# Editing a nanobody against a bacterial SMI1/KNR4 family protein

The starting design was a 122-residue nanobody, positioned with its CDR2 and CDR3 loops against a bacterial SMI1/KNR4 family protein. Every structure and every effect on binding described here was predicted by computer, not measured.

Target: MNKVELKQLLISSGVPKDLFSLDGGLPNESLCLNNADGIWEVYYSERGMKSQLQKFTSEEEACNYFYKNVLELLS

Starting nanobody: DVQLVESGGGLVQPGGSLRLSCAASGFTFSDYALGWFRQAPGKEREFIGAISAKRGYTFYAVSEKGRFTISRDNSKNTLYLQMNSLRPEDTAVYYCAAGRRLFPGSEGYYYWGQGTLVTVSS

Predicted structure:
Amino acid sequence: MNKVELKQLLISSGVPKDLFSLDGGLPNESLCLNNADGIWEVYYSERGMKSQLQKFTSEEEACNYFYKNVLELLS
Amino acid sequence: DVQLVESGGGLVQPGGSLRLSCAASGFTFSDYALGWFRQAPGKEREFIGAISAKRGYTFYAVSEKGRFTISRDNSKNTLYLQMNSLRPEDTAVYYCAAGRRLFPGSEGYYYWGQGTLVTVSS
Repeated sequence: MNKVELKQLLISSGVPKDLFSLDGGLPNESLCLNNADGIWEVYYSERGMKSQLQKFTSEEEACNYFYKNVLELLS
Repeated sequence: DVQLVESGGGLVQPGGSLRLSCAASGFTFSDYALGWFRQAPGKEREFIGAISAKRGYTFYAVSEKGRFTISRDNSKNTLYLQMNSLRPEDTAVYYCAAGRRLFPGSEGYYYWGQGTLVTVSS
């Protein structure tokens, strides 16, 4: 899936919006998606730091990974 | 057999506090996300809030306005709802529910209790 589809899926799945960011940054206690110079990043933001950073060259792989990890946080 | 049993309901004055309990049996409590719902007479069942299994993440419906707190004690297989600053519009039957994932709607939950009545009246 792409980023637009991911956002729609997160909303329709009832995921609290404070739990995620699709525009990177260092929000409090959120799973984040970012693109830095063509590399997609997925990380958990806490205490102003990135943790468990994973990198992807594919938007599809990053978005699929992101969605699976959001659902795990809600399990 | 799976059972969820709510308790702690009753009559309380406006502005008062009440703690509801939900005792669970017949499944591995620590593997389940848990939710609280309520239904006032003539109304649809309303989501109050829920707590996830693995990290204890809590999420509350906007309408509760910070008056309610959800907690769980896995050693006692019990879910709690602490309700403060109670108002007459909080009068309802309160239900606990269990599912595999925190979800802000009744369709996300497999097992349900029979409910406990809370009446807020002067």

Numbering runs sequentially along each chain and follows no antibody scheme. The site joined two stretches of the target: Ile11 to Leu19, with a short loop at Gly14 to Pro16, and the C-terminal end, Leu71 to Ser75. In the nanobody's CDR2, Ala53 and Lys54 made backbone hydrogen bonds to target Ser75, and Lys54 formed a salt bridge with target Glu72. CDR3 spanned both stretches. All edits below were made in the nanobody.

## Round 1

Lysine was put in place of Ser52, a CDR2 residue resting against target Leu74. The variant scored far below the starting design, and the prediction could not place it reliably. A long, charged side chain probably fitted poorly where a small one had met a leucine.

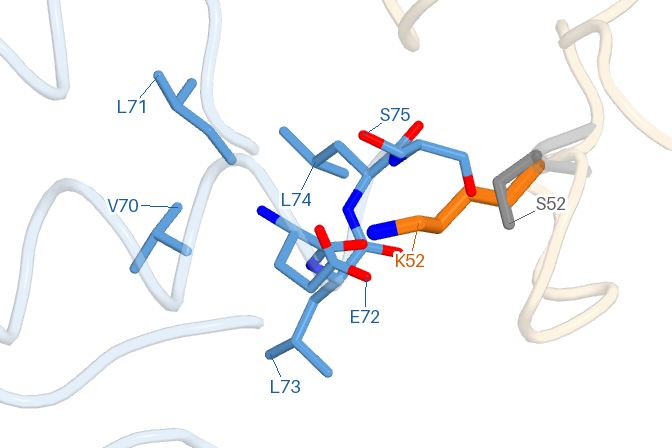
Lysine (orange, new) in place of Ser52 (gray, old), overlaid on the earlier pose, with target Val70 to Ser75 in blue. Here and below, any dashes link polar atoms that lie close in one sampled model; some don't hold up in repeat predictions, and the text doesn't count them.

## Round 2

Serine went in place of Phe103, which touched target Ser13 from CDR3. This came out far behind the starting design. No dependable pose emerged, suggesting that the ring mattered more than its modest contact implied.

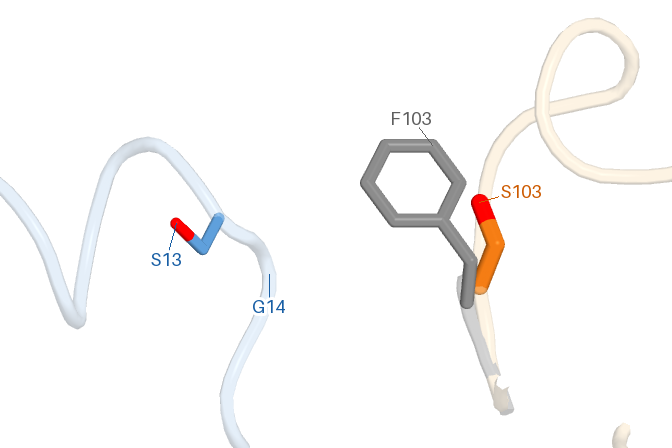
Serine in place of Phe103, overlaid on the earlier pose beside target Ser13 and Gly14.

## Round 3

Threonine was tried in place of Pro104, which lay against target Gly14. The variant outperformed the start in silico and became the working design.

Thr104 hydrogen-bonded to the Gly14 backbone through both its own backbone and its side chain, and also touched target Pro16. Proline has neither a backbone NH nor a hydroxyl, so threonine probably suited this exposed loop backbone better. Elsewhere, nanobody Phe59 reached target Asp18, Phe103 reached target Val15, and Arg101 gained a hydrogen bond to the backbone of target Leu71.

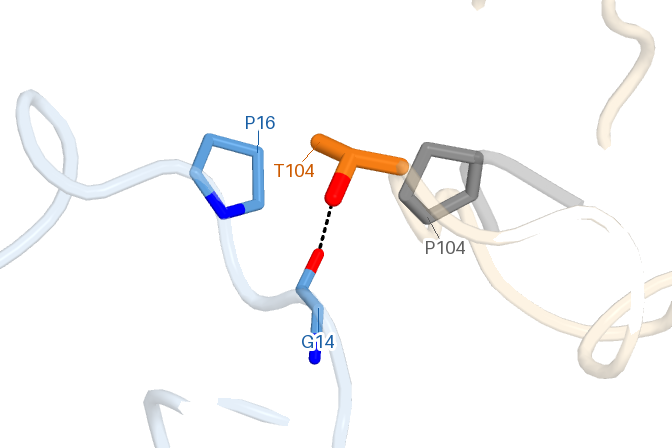
Threonine in place of Pro104, with target Gly14 and Pro16.

## Round 4

The edit was tyrosine in place of Phe59, a CDR2 residue lying on target Pro16 and Asp18. It scored about level with the working design and was not kept. Tyrosine made the same contacts, so its hydroxyl apparently added little.

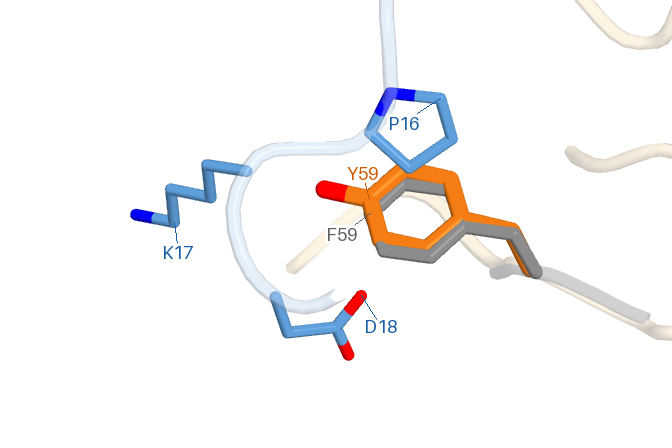
Tyrosine in place of Phe59, with target Pro16 to Asp18.

## Round 5

Glycine went in place of Phe103, which by now touched target Ser13, Val15, Leu71 and Leu74. The variant underperformed badly in silico and had no trustworthy pose. Removing the side chain probably emptied a largely hydrophobic patch between the two target stretches.

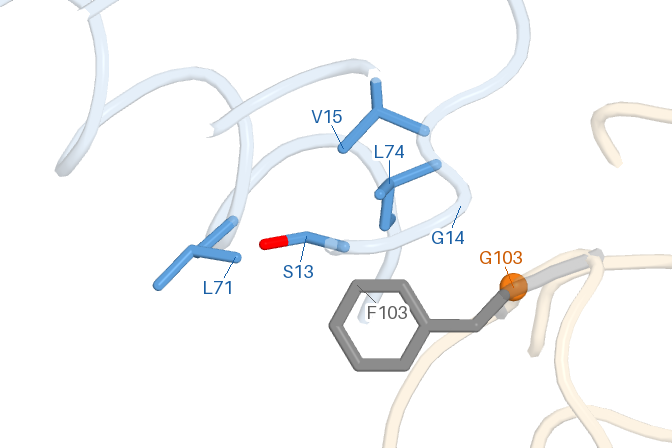
Glycine in place of Phe103, with target Ser13 to Val15, Leu71 and Leu74.

## Round 6

Arginine was put in place of Tyr57, which contacted target Pro16, Leu19 and Leu74 from CDR2. It came out behind the working design.

Arg57 still touched Leu19, and hydrogen-bonded to target Tyr44 and the backbone of target Glu29. CDR3 contacts shifted, and nanobody Ala53 lost its backbone bond to target Ser75. The new polar bonds apparently did not repay what was lost.

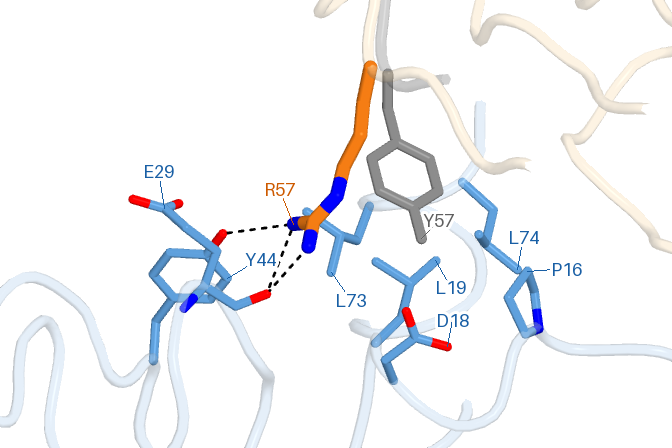
Arginine in place of Tyr57, with target residues including Pro16, Leu19, Glu29, Tyr44 and Leu74.

## Round 7

Methionine was tried in place of Arg55, a CDR2 residue leaning on target Leu73. The variant scored below the working design. Methionine only grazed target Leu73 and Ser75, so its greater hydrophobicity seems to have bought no useful packing.

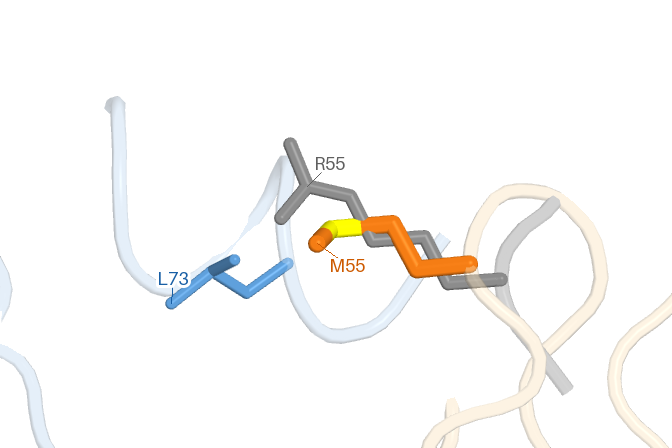
Methionine in place of Arg55, with target Leu73.

## Round 8

Valine went in place of Phe103, the ring contacting target Ser13, Val15, Leu71 and Leu74. It underperformed the working design in silico. Val103 touched only target Gly14, and other contacts lapsed, including the bond from nanobody Arg101 to target Leu71. Although hydrophobic, valine was probably too short to reach the leucines.

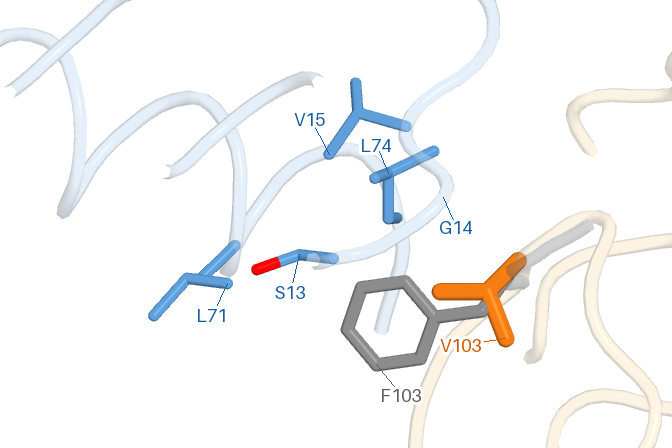
Valine in place of Phe103, with target Ser13 to Val15, Leu71 and Leu74.

## Round 9

Serine was put in place of Thr104, which bonded to target Gly14 and touched Pro16. The prediction put it far behind, with no reliable placement. Serine keeps the hydroxyl but lacks the methyl group, which may have supplied packing or oriented that hydroxyl.

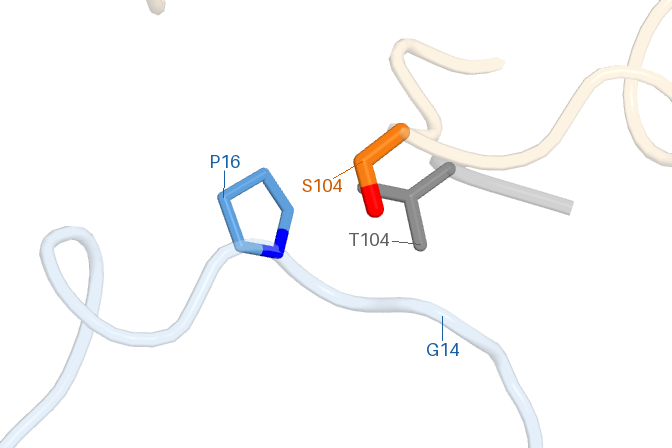
Serine in place of Thr104, with target Gly14 and Pro16.

## Round 10

Arginine was tried in place of Phe59, over target Pro16 and Asp18. It scored far below the working design and yielded no convincing complex, despite the nearby negative charge. Since tyrosine was tolerated, an aromatic face against the proline was probably what counted.

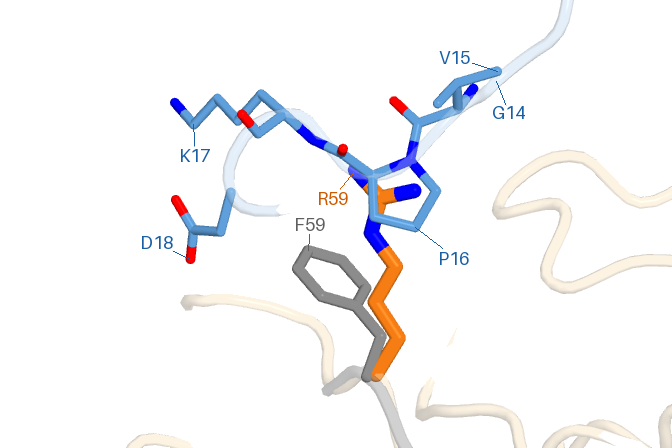
Arginine in place of Phe59, overlaid on the earlier pose beside target Gly14 to Asp18.

## Round 11

Histidine went in place of Leu102, a CDR3 residue that touched target Pro16 and Leu74 and shared a backbone hydrogen bond with the latter. The variant came out far behind, its pose uncertain. A polar ring was probably a poor match for these nonpolar neighbours.

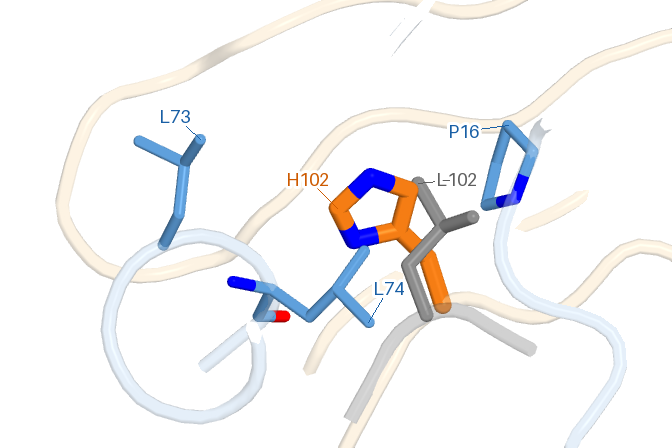
Histidine in place of Leu102, with target Pro16, Leu73 and Leu74.

## Round 12

The edit was isoleucine in place of Phe103, which linked target Ser13 and Val15 with Leu71 and Leu74. It scored below the working design. Ile103 merely brushed target Ser13 and Gly14, and nanobody Arg101 again lost its hydrogen bond. As with valine, a branched aliphatic chain seemed unable to match the ring's reach.

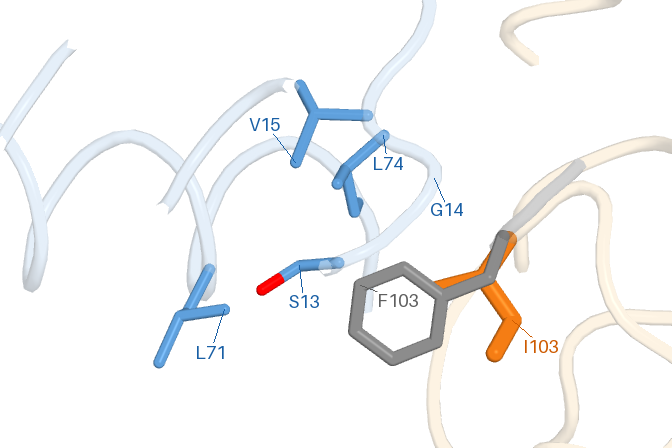
Isoleucine in place of Phe103, with target Ser13 to Val15, Leu71 and Leu74.

## Round 13

Tyrosine was put in place of Arg101, which lay along target Leu71 and Leu74 and bonded to the Leu71 backbone. The variant came out ahead in the prediction, and the edit joined Thr104 in the working design.

Tyr101 gave up the hydrogen bond but kept both leucines and added target Ser75, while nanobody Phe103 gained target Gly14. An aromatic ring probably covered this hydrophobic surface better than a flexible, charged chain.

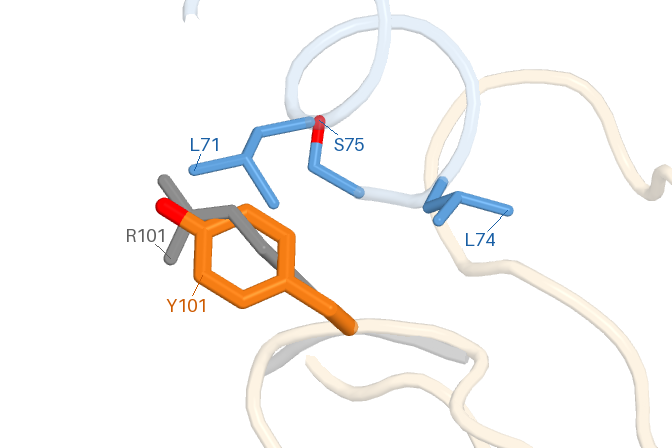
Tyrosine in place of Arg101, with target Leu71, Leu74 and Ser75.

## Round 14

Phenylalanine went in place of Leu102, which sat against target Pro16 and Leu74. It underperformed by a wide margin in silico and could not be positioned with confidence. With polar and nonpolar rings both disfavored, leucine's size and shape appeared to matter beyond its hydrophobicity.

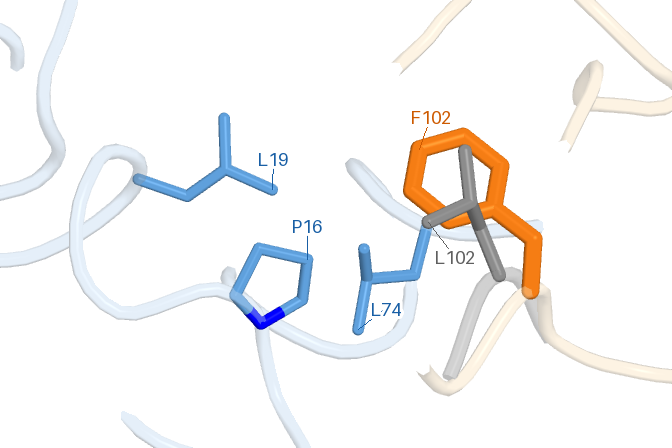
Phenylalanine in place of Leu102, with target Pro16, Leu19 and Leu74.

## Round 15

Lysine was tried in place of Gly105, a CDR3 residue with no consistent target contact. It scored above the working design and was carried forward. Lys105 lay against target Ser12 and Gly14 without forming a salt bridge, so the gain may have come from added packing or a less flexible loop.

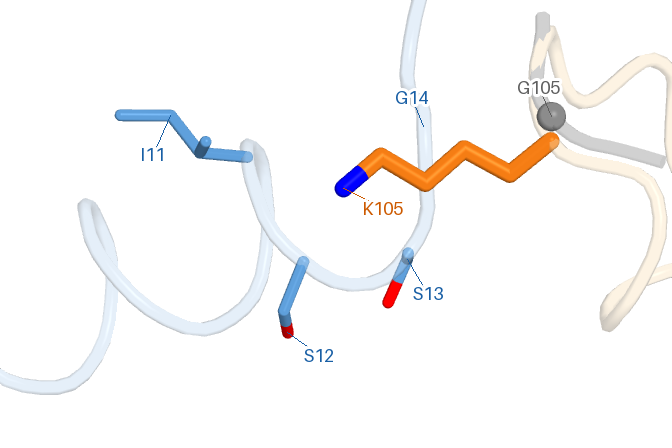
Lysine in place of Gly105, with target Ile11 to Gly14.

## Round 16

Isoleucine went in place of Tyr57, which by this stage only skimmed target Leu19. The variant scored about even with the working design, and tyrosine stayed. Ile57 touched target Leu73 instead, apparently an equal trade.

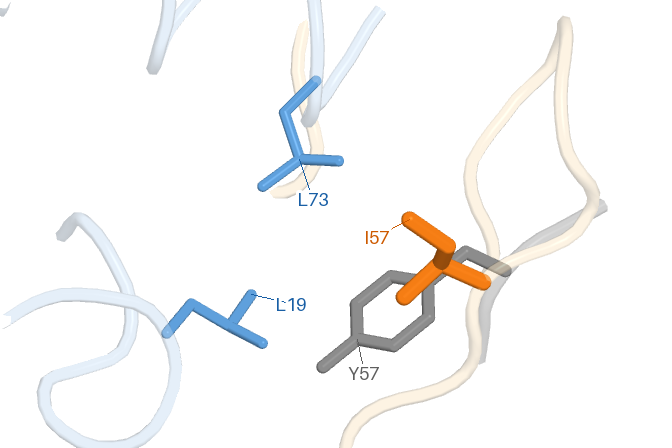
Isoleucine in place of Tyr57, with target Leu19 and Leu73.

## The final design and what the target wants

The best design was the one from round 15, with tyrosine in place of Arg101, threonine in place of Pro104 and lysine in place of Gly105. It scored far above the start, although its predicted interface was only moderately confident.

Final nanobody: DVQLVESGGGLVQPGGSLRLSCAASGFTFSDYALGWFRQAPGKEREFIGAISAKRGYTFYAVSEKGRFTISRDNSKNTLYLQMNSLRPEDTAVYYCAAGRYLFTKSEGYYYWGQGTLVTVSS

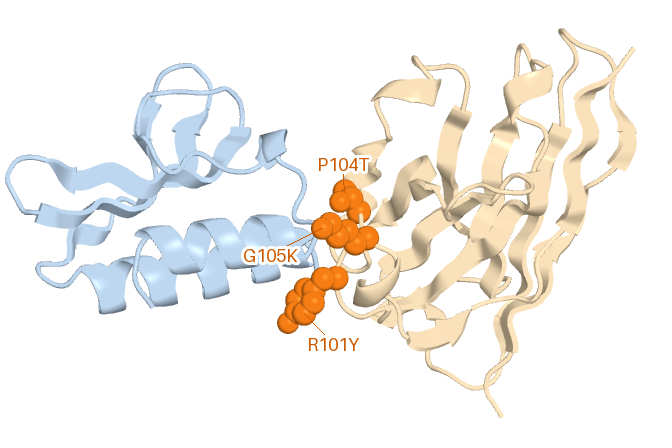
The final complex, with the target pale blue, the nanobody pale orange and the edited side chains as orange spheres.

The predictions favored a CDR3 that joined the target's Gly14 loop to its C-terminal leucines. That meant tyrosine at nanobody position 101 against those leucines, leucine at 102, and phenylalanine at 103 spanning both stretches. Threonine at 104 bonded to the loop backbone, and lysine at 105 extended the contact to target Ser12. In CDR2, they favored an aromatic ring at 59 on target Pro16. Nanobody Lys54 kept its salt bridge to target Glu72, but was never varied.

The predictions disfavored smaller side chains at 103, rings at 102, serine at 104 and methionine at 55. They also went against long, positively charged side chains at 52, 57 and 59, where the original residues faced mostly nonpolar parts of the target.